# Editing a minibinder against an IstB-like ATP binding protein

The target is an IstB-like ATP binding protein from Cyanophyceae, possibly a single domain of it. Its binding site centres on largely hydrophobic β-strands flanked by helices and loops.

Target sequence: MSTLLKQLKLTNMLTHWEATESQALQQQWSYAQFLLSLCQQEADRRNQMRLKRAKKEAQLPAVKSLTNFEFEHCPSFNPAPLMQLADDDSWLDSATNCLFFGASGVGKTHLSLGLAQAMLEAGRRVKFFNALALVQQLQQDKQQLLLQSRLKKLDRFDLLVLDDLGYVQKSEAEPLSSLN

The starting 75-residue binder: PNFIITIDDDDDDDDDSKLKLEGMELHRDKDGNIVLDLKLSFSDDDDDDDDIILVFKGKKWIILIDGKLIELKAN

Modelled complex:
Amino acid sequence: MSTLLKQLKLTNMLTHWEATESQALQQQWSYAQFLLSLCQQEADRRNQMRLKRAKKEAQLPAVKSLTNFEFEHCPSFNPAPLMQLADDDSWLDSATNCLFFGASGVGKTHLSLGLAQAMLEAGRRVKFFNALALVQQLQQDKQQLLLQSRLKKLDRFDLLVLDDLGYVQKSEAEPLSSLN
Amino acid sequence: PNFIITIDDDDDDDDDSKLKLEGMELHRDKDGNIVLDLKLSFSDDDDDDDDIILVFKGKKWIILIDGKLIELKAN
């Protein structure tokens, strides 16, 4: 049993099949129910590992949840449109971009990171950048003739998050805008 | 890739700077590729006179202004 499970890379099953068997006997599962449970546990583990890698790659500076956002600080804010984007990742297939824009007290960073987190959990590849850091990186890449290689590395993401764009000085933003 | 962008621009003085960043392009082309564009600009005022154009290009932009969602379709 253990050797085959290891060769097939069924890691959760290798570790937990005996506990699941005990539960199946106690609850009098059919063979199909037992098999489904093992397969579902393995699928869940693989999804968790994929998420763990995607989160590490995304480098979000904080984990935010849209369900925990304090809308009391923004009483005129209507969360429904944003929650629709969070609940359905299809907007990423239609080449849609989002711009969070506003004056005081809205928590734009929380909302943007919350939407990004939801897209990560939906299985999308996300990458976060602070705007100044990205500008400096692209300038360095251009000086080293590596800009096209950098852009190619960005192609693999479904979603790029640029935070703090308004704090980037004009001169630094101008060089970025000419990085074509 | 698609983009989420935050512009957190008026912490200091609402009066003098409603936003800036005239540029940002990124690009590549048809078929595909990265794109972005943006541009923004500014409407500071009363004083400066005309302004302002926000050229978000790229494709479809959904804008959240002070908690209100506005959908803009690219050209």
């Amino acid at each position: 049993m253990s050797t085959l499970l290891k060769q097939l890379k069924l890691t959760n099953m290798l570790t937990h099949w005996e506990a699941t068997e005990s539960q199946a006997l106690q609850q009098q599962w059919s063979y199909a129910q037992f098999l489904l449970s093992l397969c579902q546990q393995e699928a869940d583990r693989r999804n968790q590992m994929r998420l763990k890698r995607a989160k590490k790659e995304a480098q979000l500076p904080a984990v935010k949840s849209l369900t925990n956002f304090e809308f009391e600080h923004c009483p005129s804010f209507n969360p429904a449109p944003l929650m629709q984007l969070a609940d359905d990742d299809s907007w990423l297939d239609s080449a849609t971009n989002c711009l969070f824009f506003g004056a005081s007290g809205v928590g734009k960073t929380h909302l943007s990171l919350g939407l990004a987190q939801a897209m990560l959990e939906a299985g999308r590849r996300v990458k976060f950048f602070n705007a100044l850091a990205l500008v400096q990186q692209l300038q360095q890449d251009k000086q080293q003739l590596l800009l096209q290689s950098r852009l190619k590395k960005l192609d693999r993401f479904d979603l790029l998050v640029l935070d703090d764009l308004g704090y980037v000085q004009k001169s630094e933003a101008e060089p970025l805008s000419s990085l074509n | 890739p698609n983009f989420i962008i935050t512009i957190d621009d008026d912490d200091d003085d609402d009066d003098d700077s409603k936003l800036k960043l005239e540029g940002m392009e990124l690009h590549r082309d048809k078929d595909g590729n990265i794109v972005l564009d943006l541009k923004l600009s500014f409407s500071d005022d009363d004083d400066d006179d005309d302004d302002i154009i926000l050229v978000f290009k790229g494709k479809k932009w959904i804008i959240l202004i002070d908690g209100k969602l506005i959908e803009l379709k690219a050209n």

Binder strand 1 pairs with target Cys98 and Phe100 on one side and Leu160 and Leu162 on the other, while strand 5 runs along target Asn97 to Phe101. All structures and effects on binding are computed, not measured. Each design edits the best binder so far, called the template.

## Asn2 to Met, Met24 to Trp

Binder Asn2 hydrogen-bonds to the backbone of target Trp91, Leu92 and Thr96, and Met24 touches target Leu165 and Leu176. The design is predicted to bind better and becomes the template. Met2 loses those bonds but keeps its packing and strand pairing, while Trp24 exchanges target Leu176 for Val135. Either edit could be responsible.

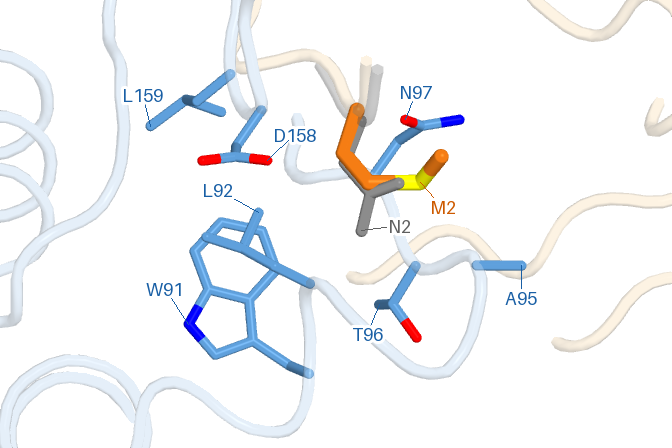
Asn2 to Met near Trp91, Leu92 and Thr96, with the old side chain gray, the new one orange and target residues blue. These views use one predicted model apiece and draw its polar contacts as dashes; a bond that most other predictions lack is treated as absent in the text.

## Met2 to Gln, Asp9 to Glu

Met2 rests against target Leu92, Ala95 and Thr96, and Asp9 against target Phe101 and Gly102. Predicted binding is unchanged, so the template stays. Both replacements keep those contacts, and Gln2 adds a hydrogen bond to the target backbone.

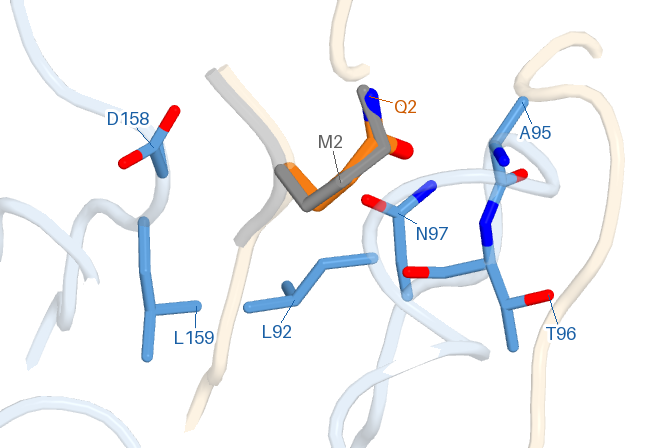
Met2 to Gln beside target Leu92, Ala95 and Thr96.

## Ile5 to Tyr, Leu36 to Lys

Ile5 sits among target Leu99, Leu162 and Leu165, while Leu36 in strand 3 grazes Leu162. Predicted affinity falls sharply, and the edits are dropped. No reliable complex emerges, so I can only infer that a bulky ring, a charge or both suit this leucine cluster poorly.

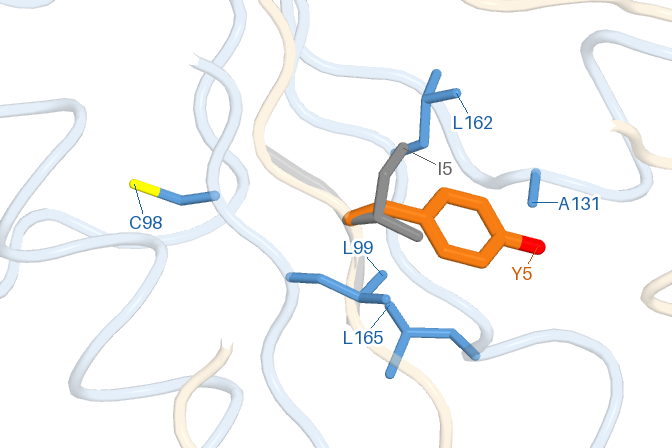
Ile5 to Tyr among target Leu99, Leu162 and Leu165.

## Ile5 to Tyr, Lys60 to Arg

The same Ile5 edit now accompanies a conservative one at Lys60, which lies against target Thr96. This design underperforms in silico and is set aside. Both new residues keep their partners, but binder Phe3, Ile4 and Thr6 lose contacts, suggesting that tyrosine disturbs strand 1.

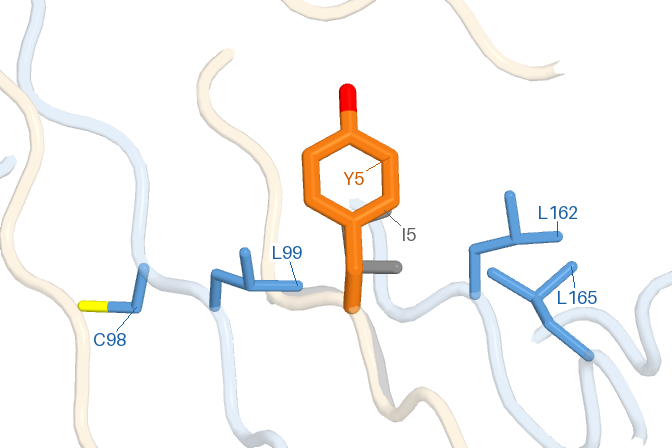
Ile5 to Tyr with target Cys98, Leu99, Leu162 and Leu165.

## Trp24 to Met, Gly58 to Ala

Trp24 touches target Val135 and Leu165, whereas Gly58 in strand 4 has no consistent partner. Predicted binding is greatly improved, making this the template. The binder shifts: Met24 meets target Phe101 and Leu176, Ala58 meets target Asn97, and binder Asp8 pairs with the backbone of target Leu165 and Tyr167. The added methyl and flexible methionine may together let the strands seat better.

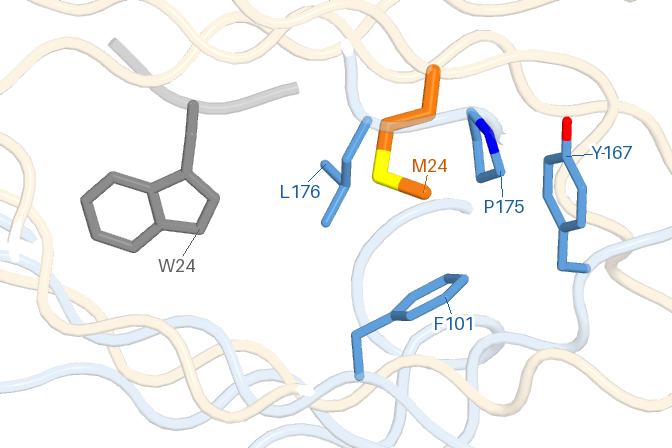
Trp24 to Met near target Phe101 and Leu176, with the old binder laid onto the new pose.

## Asp9 to Glu, Ile62 to Tyr

Asp9 hydrogen-bonds to the backbone of target Ala103, and Ile62 in strand 5 contacts target Leu85. Predicted affinity holds level, leaving the template in place. Glu9 loses that bond, while Tyr62 also reaches target Thr96, so a ring seems to fit there.

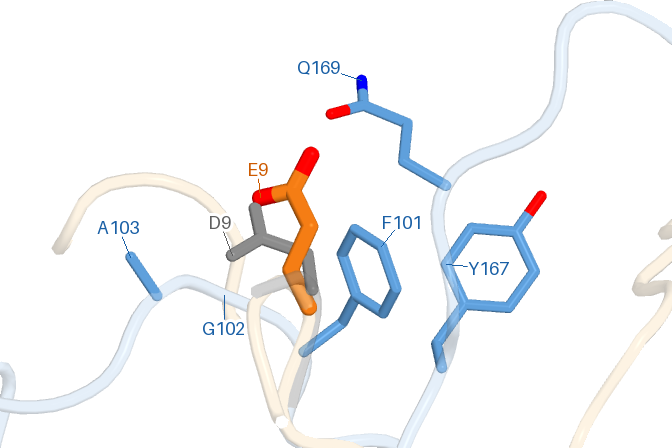
Asp9 to Glu beside target Phe101, Gly102 and Ala103.

## Lys18 to Val, Leu40 to Ile

Loop residue Lys18 leans on target Leu132, and Leu40 in strand 3 on target Leu165. The design only matches the template in silico. Val18 keeps its partner and Ile40 switches to target Val135, apparently an even hydrophobic trade.

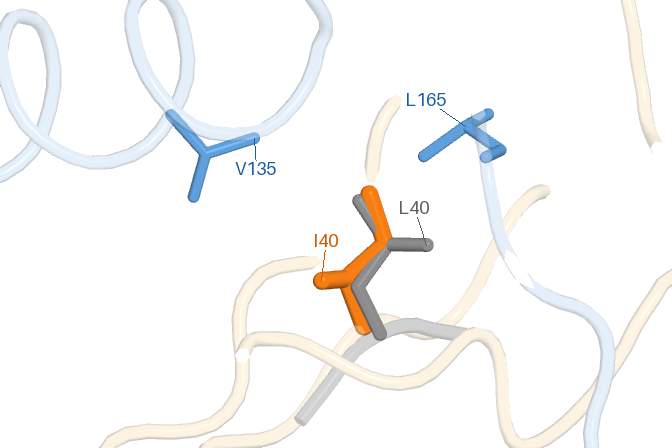
Leu40 to Ile with target Val135 and Leu165.

## Asp10 to Glu, Glu22 to Arg

Loop residue Asp10 touches target Ala103, while Glu22 in strand 2 skims target Tyr167, Val168 and Lys170. Neither predicted binding nor the template changes. Both replacements merely brush Tyr167, probably too loosely for even a charge reversal to matter.

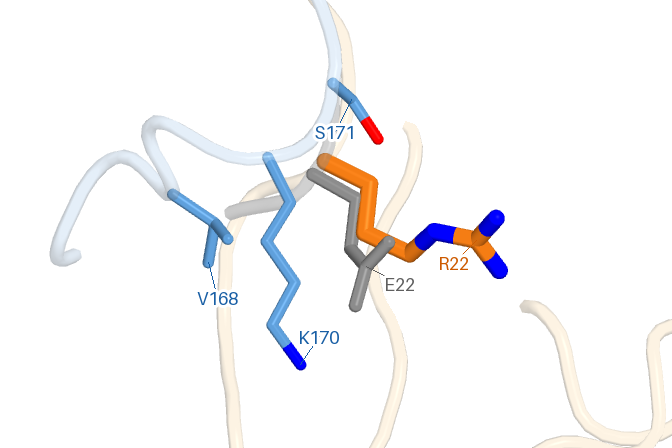
Glu22 to Arg near target Val168 and Lys170.

## Lys20 to Val, Arg28 to Tyr, Lys60 to Asn

Lys20 contacts target Val168, Arg28 grazes the target's C-terminus, and Lys60 pairs with target Ala95 and Asn97. Predicted affinity is similar, and the template stands. Val20 keeps its contact, Tyr28 settles on target Asn180, and Asn60 adds hydrogen bonds to target Ser94 and Thr96, which may only replace bonds to water.

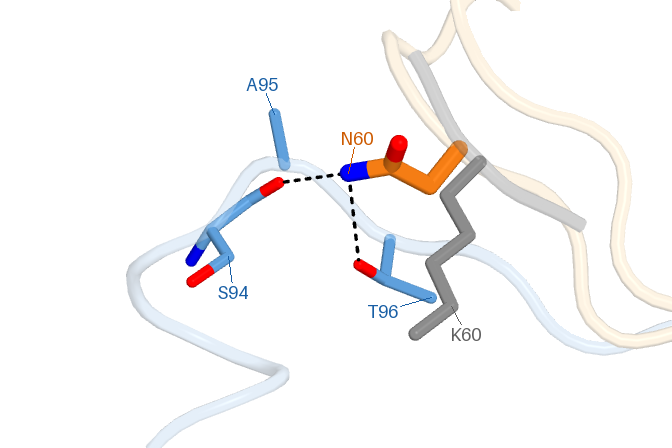
Lys60 to Asn beside target Ser94, Ala95 and Thr96.

## Met24 to Ile, Leu38 to Val

Met24 lies against target Phe101 and Leu176, and Leu38 in strand 3 just reaches target Leu165. With predicted binding unchanged, neither edit is kept. Ile24 retains both partners and Val38 engages Leu165, suggesting some freedom in aliphatic shape.

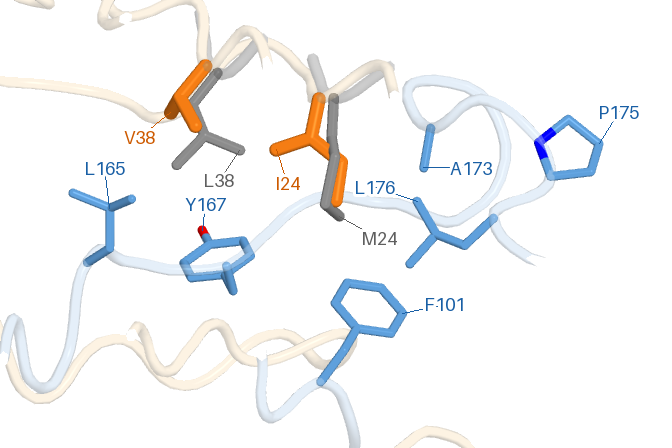
Met24 to Ile and Leu38 to Val near target Phe101, Leu165 and Leu176.

## Asp13 to Tyr, Leu69 to Lys

Asp13 sits near the like charge of target Asp164, and Leu69 in strand 6 covers target Phe77, Pro81 and Leu82. The design ties in silico and is not adopted. Tyr13 has no lasting contact and Lys69 keeps only Pro81, so relieved repulsion may offset lost packing.

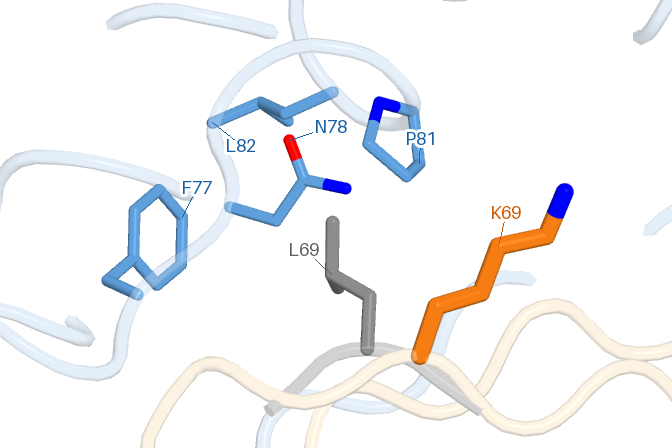
Leu69 to Lys near target Phe77, Pro81 and Leu82.

## Met2 to Asn, Glu22 to Lys, Lys60 to Glu

Met2 and Lys60 both touch target Thr96, while Glu22 skirts the target's Tyr167 loop. Predicted binding is about the same, so the template remains. Asn2 bonds to the target backbone again, Glu60 bonds to Thr96, and Lys22 stays peripheral. Position 2 apparently accepts either polar bonding or packing.

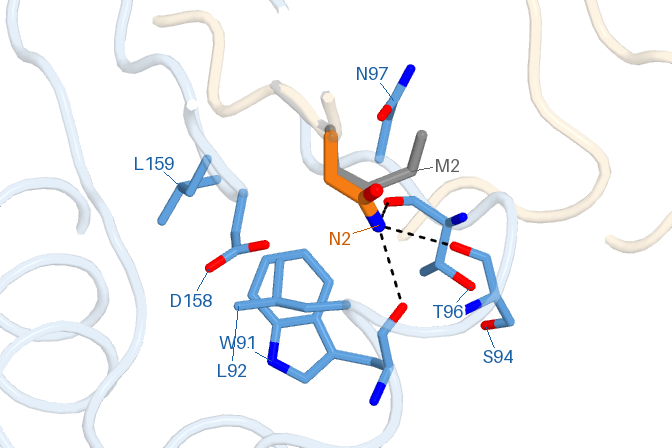
Met2 to Asn near target Trp91, Ser94 and Thr96.

## Asp10 to Ser, Glu22 to His, Lys60 to Met

These binder residues border target Ala103, Tyr167 and Thr96, respectively. Predicted affinity hardly moves, and the edits are left behind. Ser10 and His22 make only glancing contacts. Met60 preserves the strand pairing, which seems to matter more here than the side chain.

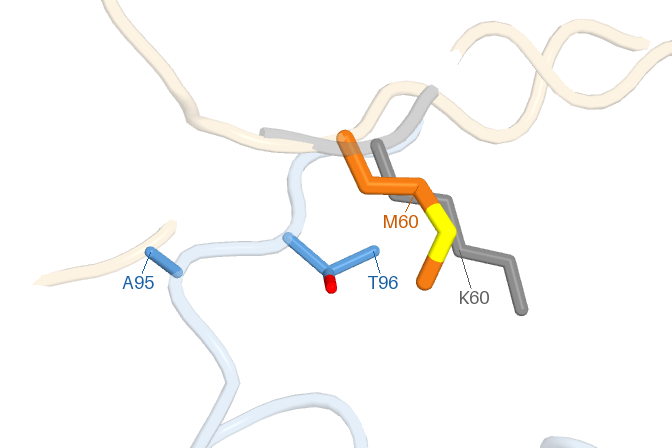
Lys60 to Met beside target Ala95 and Thr96.

## Ile5 to Leu, Thr6 to Trp, Phe42 to His

Ile5 touches target Leu99, Thr6 hydrogen-bonds to target Asp163, and Phe42 lies along the target helix from Leu132 to Gln139. The edits are predicted to destabilize the complex and are discarded. Leu5 moves to target Leu162, Trp6 exchanges the Asp163 bond for contact with target Lys108, and His42 nearly leaves the helix. Any of these could contribute.

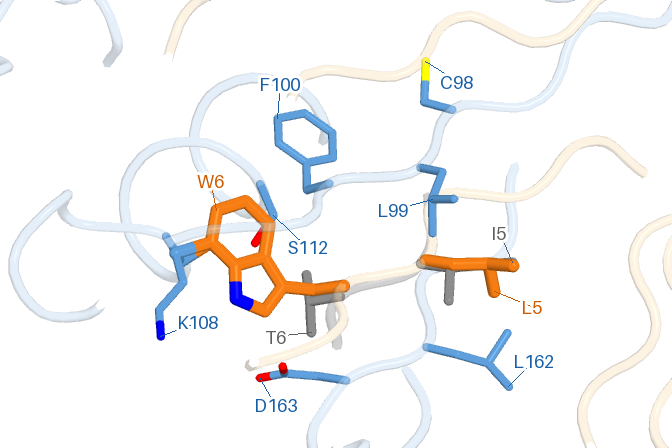
Thr6 to Trp and Ile5 to Leu near target Leu99, Lys108, Leu162 and Asp163.

## Thr6 to Val, Asp9 to Glu, Phe42 to Tyr

Thr6 and Asp9 hydrogen-bond to target Asp163 and Ala103, respectively, and Phe42 covers the same helix. Predicted affinity rises, giving a new template. Both bonds go, but Val6 nestles against target Phe100, Lys108 and Asp163, Tyr42 keeps the helix contacts, and binder Asp50 bonds to target Gln139. Valine's packing is a plausible cause, though it is not tested alone.

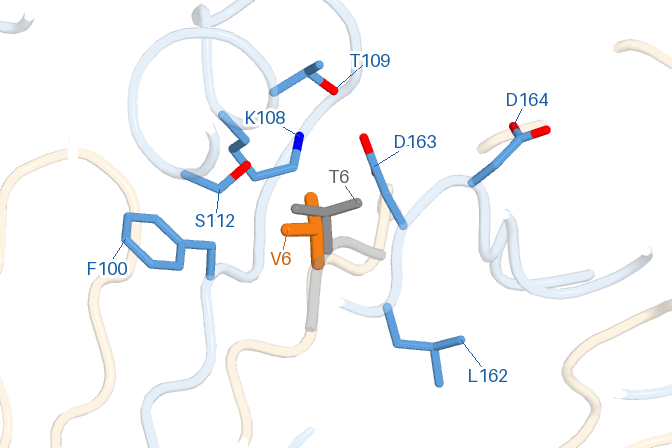
Thr6 to Val among target Phe100, Lys108 and Asp163.

## Lys60 to Ala, Ile62 to Tyr, Leu64 to Phe

Along strand 5, Lys60 touches target Thr96, Ile62 target Leu85, and Leu64 target Phe77 and Phe100. Predicted binding is unchanged, as is the template. Backbone pairing persists and both rings gain neighbours, with Phe64 reaching target Leu82 and Leu85, so extra bulk seems tolerated but unnecessary.

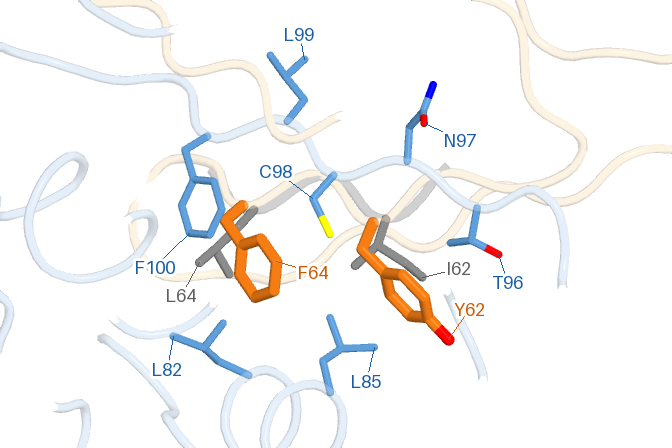
Leu64 to Phe and Ile62 to Tyr near target Leu82, Leu85 and Phe100.

## Ile5 to Tyr, Arg28 to Pro, Ile52 to Val

Ile5 rests on target Leu99, Arg28 brushes target Asn180, and Ile52 grazes target Val135 and Gln139. The design is predicted to bind far worse and is dropped. Val52 engages Val135, but Tyr5 leaves Leu99 for target Leu162, and binder Val6 loses target Phe100. Tyrosine is again suspect, although Pro28, lacking a backbone NH, may also weaken strand 2.

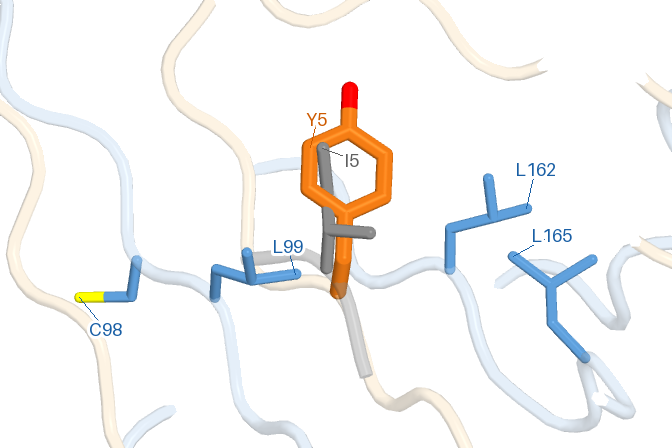
Ile5 to Tyr beside target Leu99 and Leu162.

## Asp10 to His, Arg28 to Leu

Asp10 now only skims target Tyr167 and Gln169, as Arg28 does target Asn180. The design performs like the template in silico and does not replace it. His10 touches target Gly166 and pairs with Tyr167, but binder Leu21 loses its backbone bond to target Val168, perhaps cancelling any gain. Leu28 finds no stable partner.

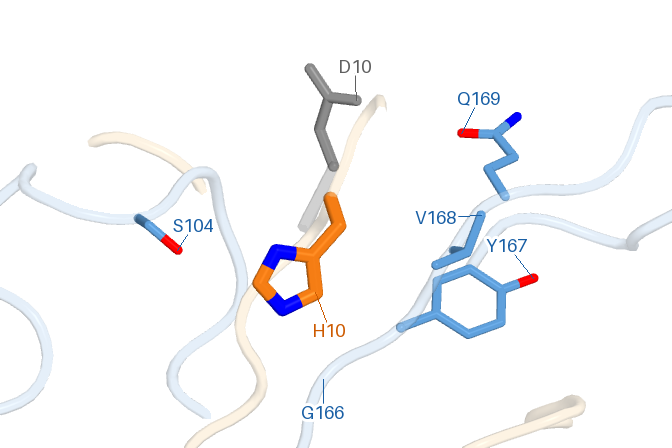
Asp10 to His near target Gly166, Tyr167 and Val168.

## The overall best design

The best design carries Asn2 to Met, Thr6 to Val, Asp9 to Glu, Phe42 to Tyr and Gly58 to Ala. It is predicted to bind far better than the start, with a confidently modelled interface.

Final sequence: PMFIIVIDEDDDDDDDSKLKLEGMELHRDKDGNIVLDLKLSYSDDDDDDDDIILVFKAKKWIILIDGKLIELKAN

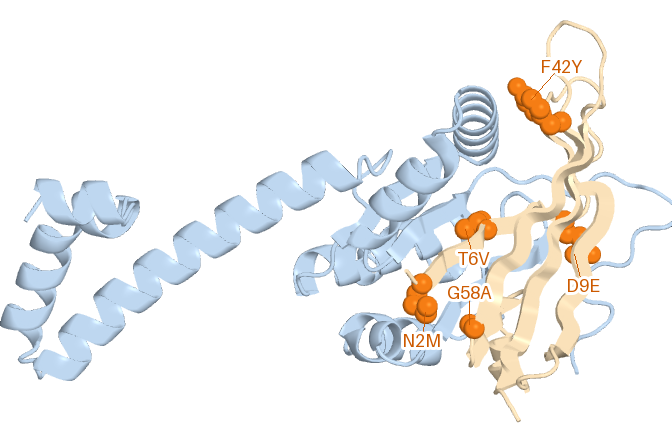
The final complex, with the target pale blue, the binder pale orange and side chains that differ from the start as orange spheres.

## What this target wants

The predictions favor backbone pairing through binder strands 1 and 5, lined with hydrophobic side chains at positions 3 to 7 and 61 to 65, with Asp8 forming a salt bridge to target Lys108. Because edits come in groups, individual preferences remain inferences: isoleucine at 5, a compact β-branched residue at 6, methionine or isoleucine at 24, phenylalanine or tyrosine at 42, and alanine at 58.

Binder positions 2, 10, 22 and 60 tolerate varied chemistry. The main thing to avoid is replacing Ile5, since every design with tyrosine or leucine there is predicted to bind worse. Trp6, Pro28, Lys36 and His42 also deserve caution, though each appears only alongside an Ile5 edit.